# Nanobody replacements against a DUF6457 domain-containing protein

Target, DUF6457 domain-containing protein: MTVMDDWVTAACAELDLDPAEVSVPMVLDLAKDVAHQVLRPGAPVSAYLLGVAVGRGADPAATAARLSRLAGSWPVELDGTAPTG

Starting nanobody, numbered sequentially like the target: QVQLQESGGGLVEAGGSLRLSCLGSGLTIKYYKMGWFRQAPGKEREFVASIRSGDGATNYADSVKGRFTISRDNAKNTVYLQMSSLKPEDTAVYYCAGKSGYEPQVWGQGTQVTVSS

Modelled complex:
Amino acid sequence: MTVMDDWVTAACAELDLDPAEVSVPMVLDLAKDVAHQVLRPGAPVSAYLLGVAVGRGADPAATAARLSRLAGSWPVELDGTAPTG
Amino acid sequence: QVQLQESGGGLVEAGGSLRLSCLGSGLTIKYYKMGWFRQAPGKEREFVASIRSGDGATNYADSVKGRFTISRDNAKNTVYLQMSSLKPEDTAVYYCAGKSGYEPQVWGQGTQVTVSS
């Protein structure tokens, strides 16, 4: 078991949640998509938004995919005059 | 710090083809909007092509449409510029660039492409 597995198990017990209902890889993939394509602090905020939506009945995988697609299409522009450093 | 390294430049005759590569190190290009710019002697750096991180949507300068193709290979962490039907006016230093969200844009050092008559 990894330190992440141990943490999630303990955190789920504290919150009276079933760890079998939690997909760490799914949440980490969403966090990476947002951190890299939008902004780093957006990653924990998006994970929270996913949890809120799921708690209201949204499908976890579908909701994470929607947010990841939004992150991937987030407006980013290359600037030919941008500083080199 | 992230770094980009271009390669594949050289001397080529007009009408010829050349493929430029841009290898990322310290970064994962699948999250980056990647692009190519070029600068001829005495001229300003100009946009050539770009490829978006998510859906891979491409965009090209009018002067290269139909002749150049940008692509990426996320497994090799590399972006390509396939250049065909080269003309002397394509002679320039070609620079790879990448941008990820609000982080500062990254540039390569450039690779020289020279198209002879």

All structures and outcomes here are a structural model's predictions, unverified by measurement.

## Mutant 1

With lysine 99 to leucine and tyrosine 102 to glycine in CDR3, predicted engagement of the target was far worse than for the parent sequence, which was kept. Lys99 had rested against target Val76, while Tyr102 lay against target Leu39 and shared a backbone hydrogen bond with target Val38. The mutant could not be placed reliably, leaving the cause unresolved.

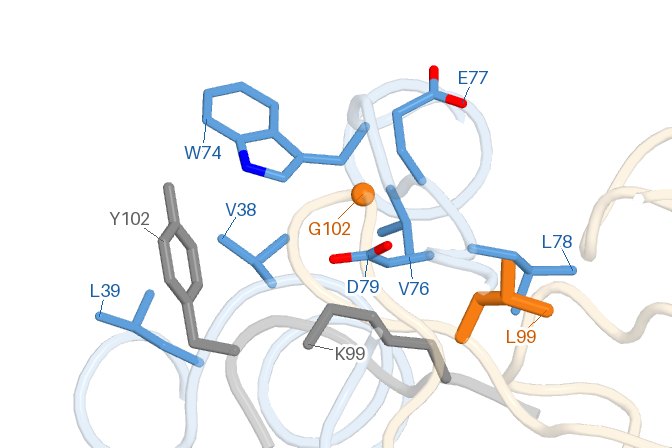
Lysine 99 to leucine and tyrosine 102 to glycine, overlaid on the earlier pose near target Val38, Leu39 and Val76, with old side chains gray, new ones orange and target residues blue. Only one of the repeated predictions is pictured each time, with dashes for its possible hydrogen bonds; the discussion ignores those that don't recur across predictions.

## Mutant 2

Methionine 34 to leucine in CDR1, with tyrosine 102 to glutamine, seemed to leave predicted affinity higher, and this became the parent sequence. Position 34 still only grazed target Leu78. Gln102 kept the contact with target Leu39 but lost the backbone bond to Val38, so the contacts do not explain the gain.

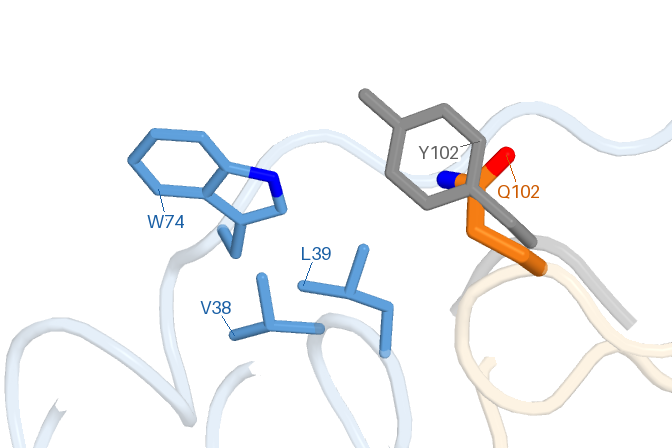
Tyrosine 102 to glutamine beside target Val38 and Leu39.

## Mutant 3

Tyrosine 31 to glutamate and lysine 33 to serine, both in CDR1, sharply worsened predicted affinity and were dropped. Tyr31 had covered target His36 and Gln37, and Lys33 had lain along target Val76 and Leu78, hydrogen-bonding to the Val76 backbone. No dependable pose emerged. Lost side-chain surface, or a new negative charge near target Asp33, may have been responsible.

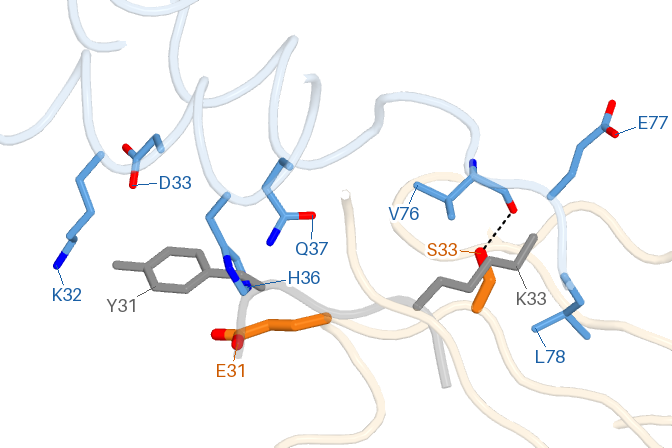
Tyrosine 31 to glutamate and lysine 33 to serine near target Asp33, His36, Gln37, Val76 and Leu78.

## Mutant 4

Glycine 35 to tryptophan in CDR1 and serine 53 to threonine in CDR2 appeared unfavorable to modelled binding and were rejected. Trp35 reached target Glu77 and Leu78, which glycine had hardly approached, and position 53 traded a hydrogen bond with target Gln37 for one with the Gly72 backbone. Binder Lys33 gained a salt bridge to target Glu77 but lost its packing against Val76 and Leu78, suggesting that the large ring displaced useful contacts.

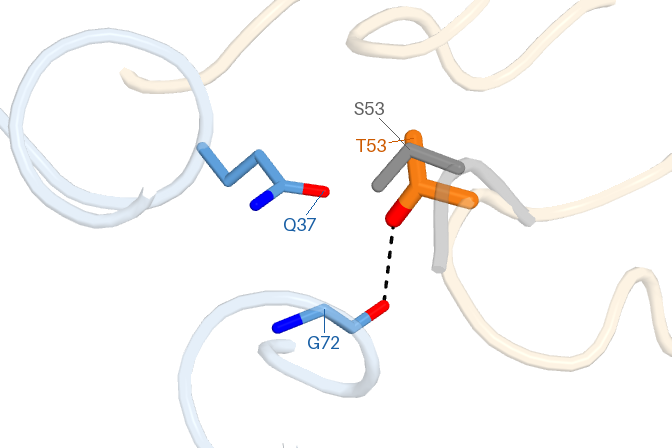
Serine 53 to threonine beside target Gln37 and Gly72.

## Mutant 5

Once lysine 99 to valine was introduced, the predicted interaction weakened, so the parent sequence stood. Valine touched target Leu78 as well as Val76, and binder Lys33 paired with target Glu77, but binder Gln102 left target Leu39. A short, branched residue may support CDR3 less well than a long, flexible one.

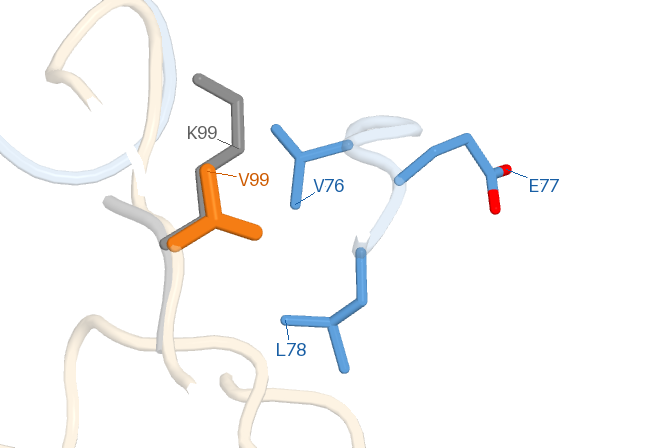
Lysine 99 to valine beside target Val76, Glu77 and Leu78.

## Mutant 6

All told, the mutant with arginine 52 to histidine and serine 100 to asparagine was predicted to bind about as well as the parent sequence, and was not adopted. Position 52, in CDR2, exchanged contact with target Ser73 for contact with Val76 and a hydrogen bond to the Trp74 backbone. Asn100 preserved serine's bond to the target His36 backbone, although binder Gly101 lost its own. Gains and losses may have cancelled.

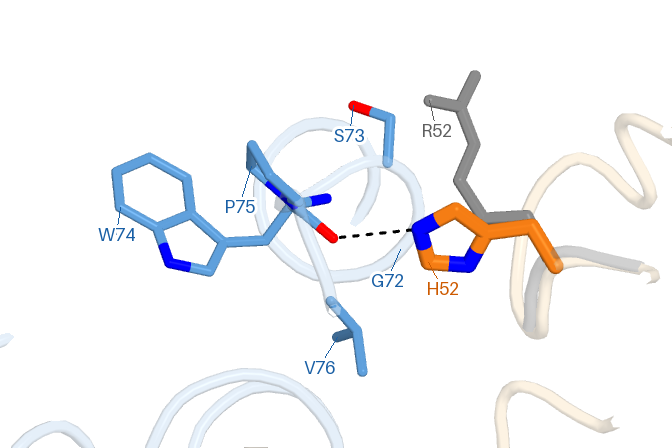
Arginine 52 to histidine near target Ser73, Trp74 and Val76.

## Mutant 7

With arginine 52 to alanine and serine 100 to lysine, modelled engagement fell below that of the parent sequence, which remained. Alanine no longer reached target Ser73. Lys100 leaned on target His36, but neither it nor binder Gly101 hydrogen-bonded to that backbone. Either change could have outweighed a new bond from binder Trp107 to the target Ala82 backbone.

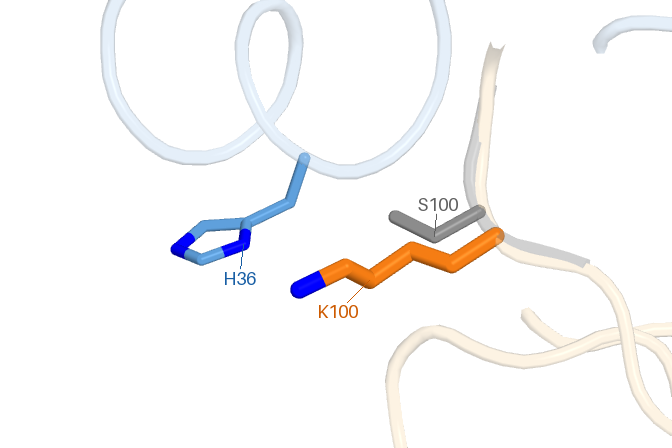
Serine 100 to lysine beside target His36.

## Mutant 8

Glycine 101 to phenylalanine lowered predicted affinity and was discarded. The ring settled against target Val38, Trp74 and Val76, but binder positions 100 and 101 lost their bonds to the target His36 backbone, and binder Glu103 lost its salt bridge to target Arg40. Glycine probably permits a close backbone approach worth more than the added hydrophobic contact.

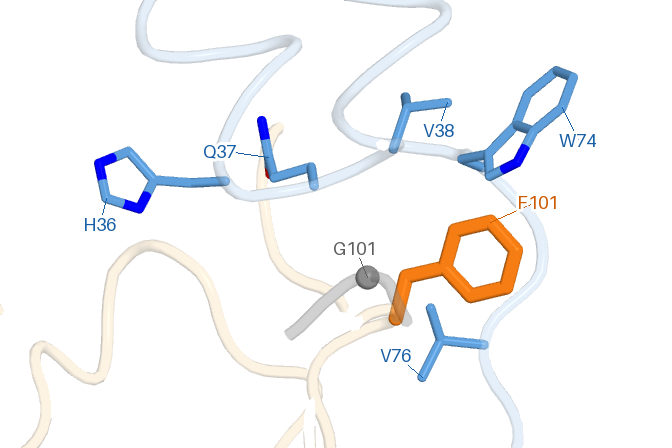
Glycine 101 to phenylalanine among target His36, Val38, Trp74 and Val76.

## Mutant 9

Serine 53 to histidine improved predicted affinity and entered the parent sequence. Where serine had bonded to target Gln37, histidine fitted against Gln37, Gly72 and Val76 and hydrogen-bonded to the Ala71 and Trp74 backbones. A ring with polar nitrogens seems suited to both filling this space and satisfying its backbone groups. Nearby, binder Gly54 switched its bond from target Gly72 to Gln37, while binder Asp55 and Arg52 gained bonds to the target Gly72 and Ser73 backbones, respectively.

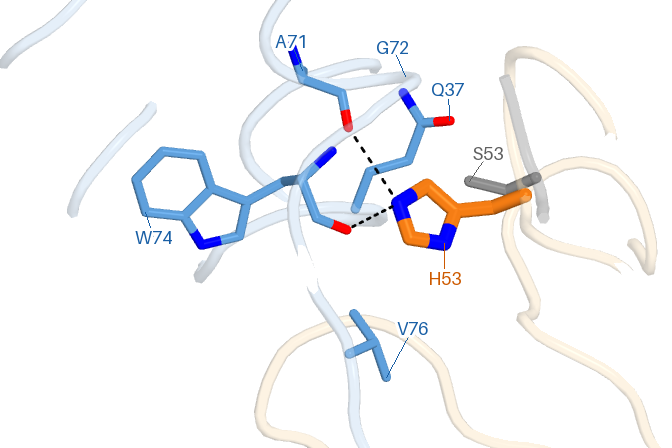
Serine 53 to histidine among target Gln37, Ala71, Gly72, Trp74 and Val76.

## Mutant 10

Serine 100 to proline and glutamine 105 to proline seemed highly unfavorable to predicted binding, and neither was kept. Ser100 had bonded to the target His36 backbone, and Gln105 had lain against target Leu78 and Asp79, bonding to the latter's backbone. The prolines made only glancing contacts. Proline cannot donate a hydrogen bond, and it may also have distorted CDR3.

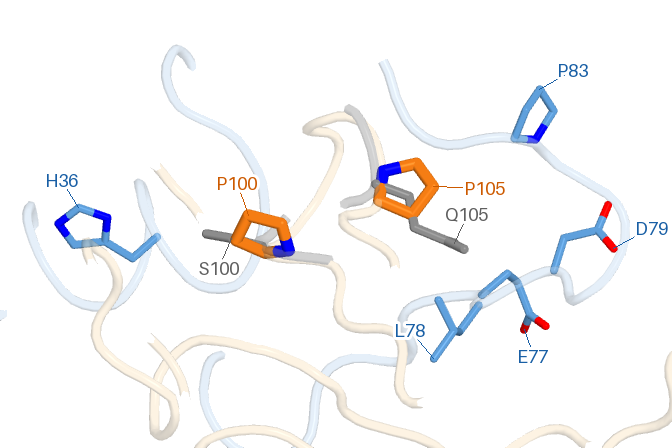
Serine 100 and glutamine 105 to proline near target His36, Leu78 and Asp79.

## Mutant 11

Once aspartate 55 to phenylalanine was introduced in CDR2, the modelled interaction weakened greatly, and the replacement was rejected. Asp55 had sat against target Ser73 and bonded backbone to backbone with Gly72, whereas phenylalanine merely brushed target Arg69. Binder Gly54 also lost its bond to target Gln37, suggesting that the bulky ring unsettled the loop.

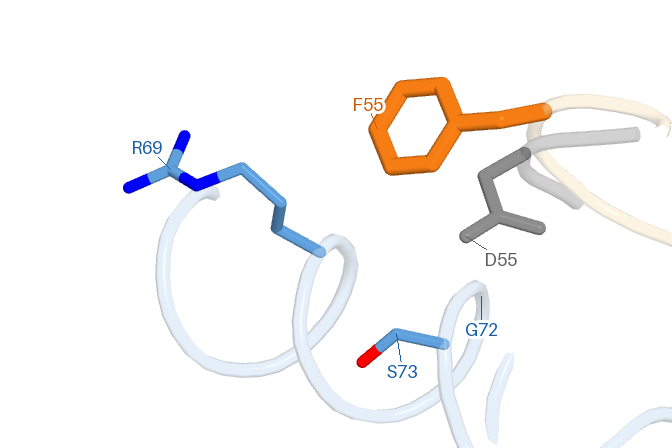
Aspartate 55 to phenylalanine near target Arg69, Gly72 and Ser73.

## Mutant 12

The mutant with leucine 34 to isoleucine and arginine 52 to leucine was predicted to bind more strongly and became the parent sequence. Position 34 remained marginal to target Leu78. Leu52 kept the contact with target Ser73 without arginine's bond to its backbone, and binder Tyr31 gained a hydrogen bond to target Asp33. Position 52 apparently needed no charge, though neither replacement can be credited alone.

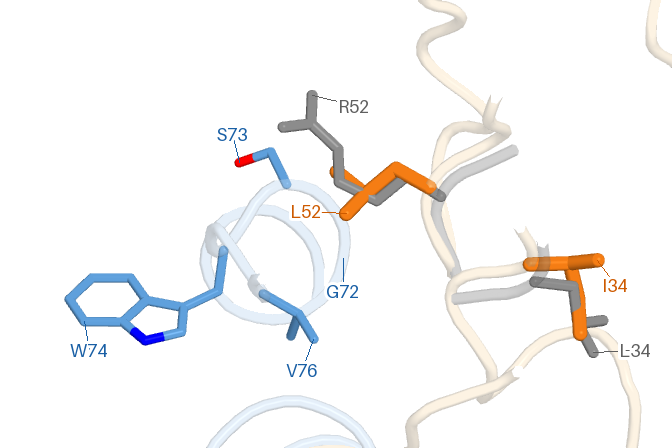
Leucine 34 to isoleucine and arginine 52 to leucine, with target Gly72, Ser73, Trp74 and Val76.

## Mutant 13

With aspartate 55 to asparagine and lysine 99 to arginine, predicted engagement roughly matched the parent sequence, which was retained. Asn55 reproduced the contacts with target Gly72 and Ser73. Arg99 stayed against target Val76 and added a hydrogen bond to the Glu77 backbone, without evident net benefit.

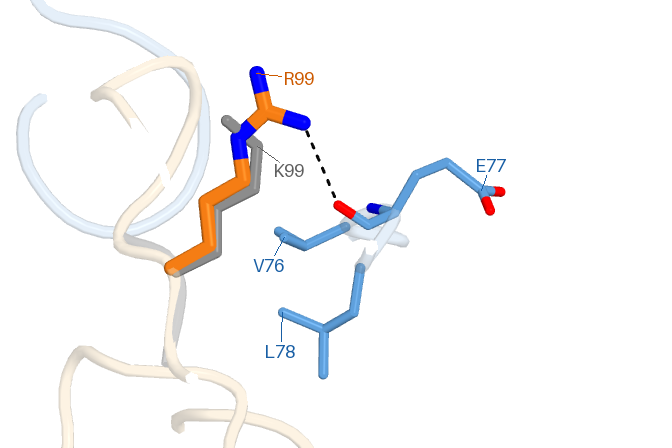
Lysine 99 to arginine beside target Val76 and Glu77.

## Mutant 14

Isoleucine 29 to phenylalanine in CDR1, with lysine 99 to arginine, left predicted affinity about where it was, and the pair was set aside. Neither residue at 29 held contact with the target, and Arg99 again reached the target Glu77 backbone. Binder Tyr31 gained packing against target Asp33, while binder Gly54 lost its bond to target Gln37.

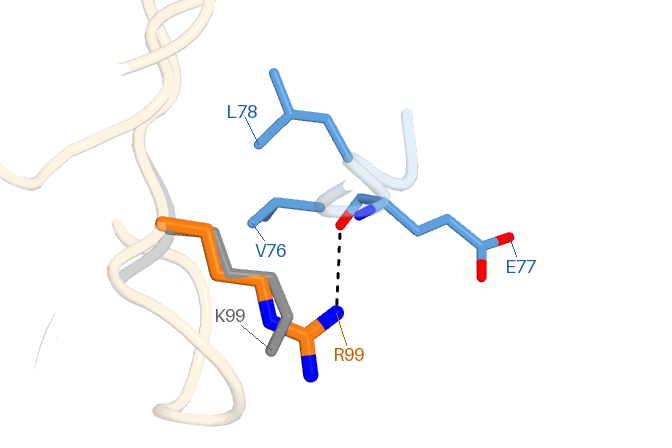
Lysine 99 to arginine near target Val76, Glu77 and Leu78.

## Mutant 15

Histidine 53 to threonine and glutamine 102 to glycine greatly worsened predicted affinity and were dropped. Threonine kept none of histidine's contacts, and Gly102 gave up target Leu39, only skimming Val38. Binder Tyr31, Gly54 and Asp55 also lost hydrogen bonds to the target. Both smaller residues probably removed support, in unknown proportion.

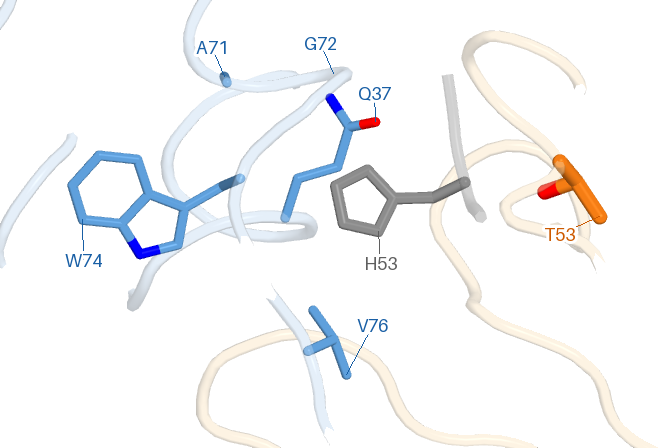
Histidine 53 to threonine among target Gln37, Ala71, Gly72, Trp74 and Val76.

## Mutant 16

Aspartate 55 to asparagine and alanine 57 to threonine seemed largely inconsequential for predicted binding and were not carried forward. CDR2 position 57 made no lasting target contact either way. Asn55 again held target Gly72 and Ser73, suggesting that compact shape mattered more there than charge.

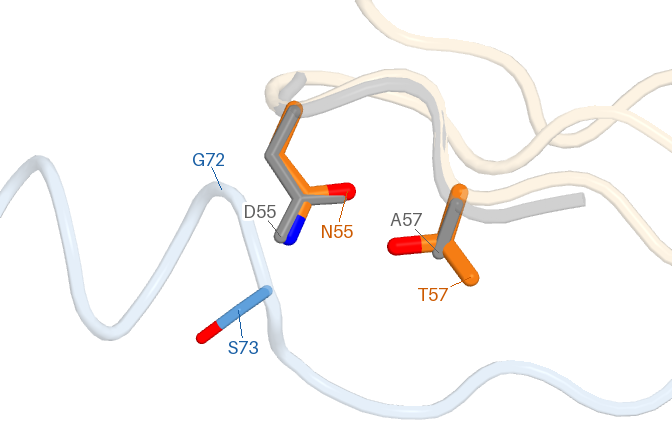
Aspartate 55 to asparagine and alanine 57 to threonine near target Gly72 and Ser73.

## Mutant 17

Once lysine 30 to arginine in CDR1 and glycine 98 to arginine in CDR3 were introduced, the predicted interaction weakened sharply, so the parent sequence stayed. Position 30 remained peripheral, near target Gln37 and now Asp33. Arg98 lost glycine's faint contact with target Leu78, and binder Trp107 left target Gly80 and Thr84. Bulk at the base of CDR3 may have shifted this framework contact.

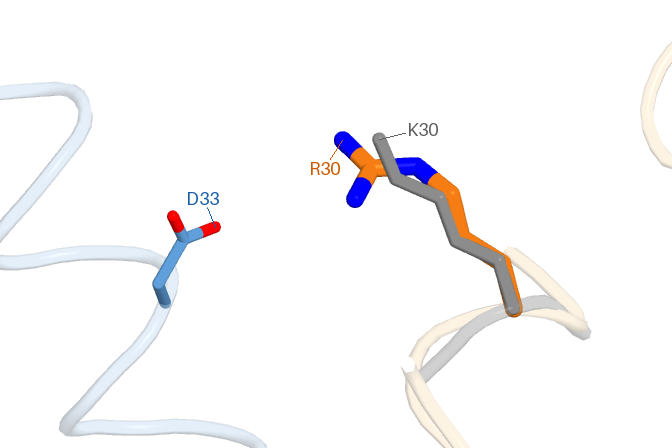
Lysine 30 to arginine near target Asp33.

## Mutant 18

All told, the mutant with serine 100 to aspartate and glycine 101 to phenylalanine was predicted to bind far more weakly and was rejected. Phe101 met target Val38, Leu39 and Trp74, but both positions lost their bonds to the target His36 backbone, as in mutant 8. Binder His53 shifted from target Ala71 toward Gln37 and Trp74, and binder Tyr31 lost its bond to target Asp33.

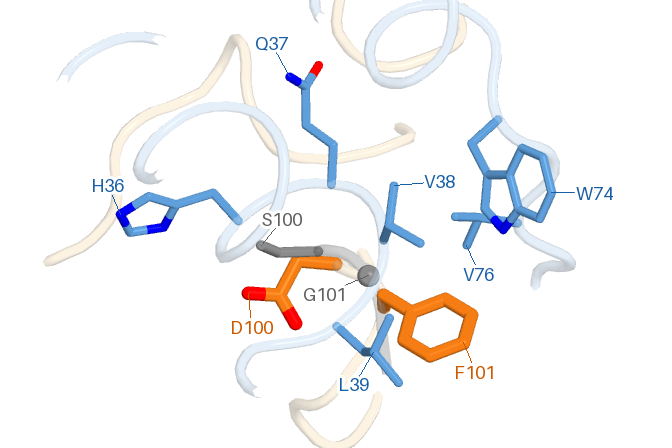
Serine 100 to aspartate and glycine 101 to phenylalanine near target His36, Val38, Leu39 and Trp74.

## What the predictions favor

Mutant 12 was the best design, with a confidently modelled interface and predicted binding far better than at the start. It carried methionine 34 to isoleucine, arginine 52 to leucine, serine 53 to histidine and tyrosine 102 to glutamine.

Final sequence: QVQLQESGGGLVEAGGSLRLSCLGSGLTIKYYKIGWFRQAPGKEREFVASILHGDGATNYADSVKGRFTISRDNAKNTVYLQMSSLKPEDTAVYYCAGKSGQEPQVWGQGTQVTVSS

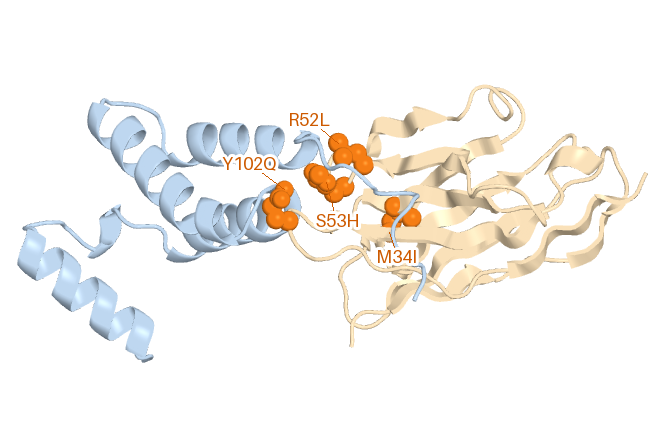
The final complex, with the target pale blue, the binder pale orange and side chains that differ from the start as orange spheres.

The predictions favor a binder that satisfies the target's exposed backbone. In CDR2, that means histidine at 53, the only replacement to help on its own, reaching target Ala71 and Trp74. Beside it, they favor leucine at 52 against target Ser73 and a compact aspartate or asparagine at 55 against target Gly72.

In CDR3, they favor a long lysine or arginine at 99 against target Val76, and a small, neutral hydrogen-bonding residue at 100 followed by glycine at 101 against target His36. Binder Gln102 meets target Leu39, Glu103 pairs with target Arg40, and Gln105 holds target Leu78 and Asp79. CDR1 contributes aromatic Tyr31 across the target helix from Lys32 to Gln37, and long Lys33 along target Val76 and Leu78. Framework Phe37 and Trp107, never varied, cover the target loop around Gly80.

The predictions argue against phenylalanine at binder positions 55 or 101 and valine at 99. On weaker evidence from paired replacements, they also discourage bulk at 35 or 98, charge at 100, proline at 100 or 105, and smaller side chains at 31, 33 or 53, as well as alanine at 52 and glycine at 102.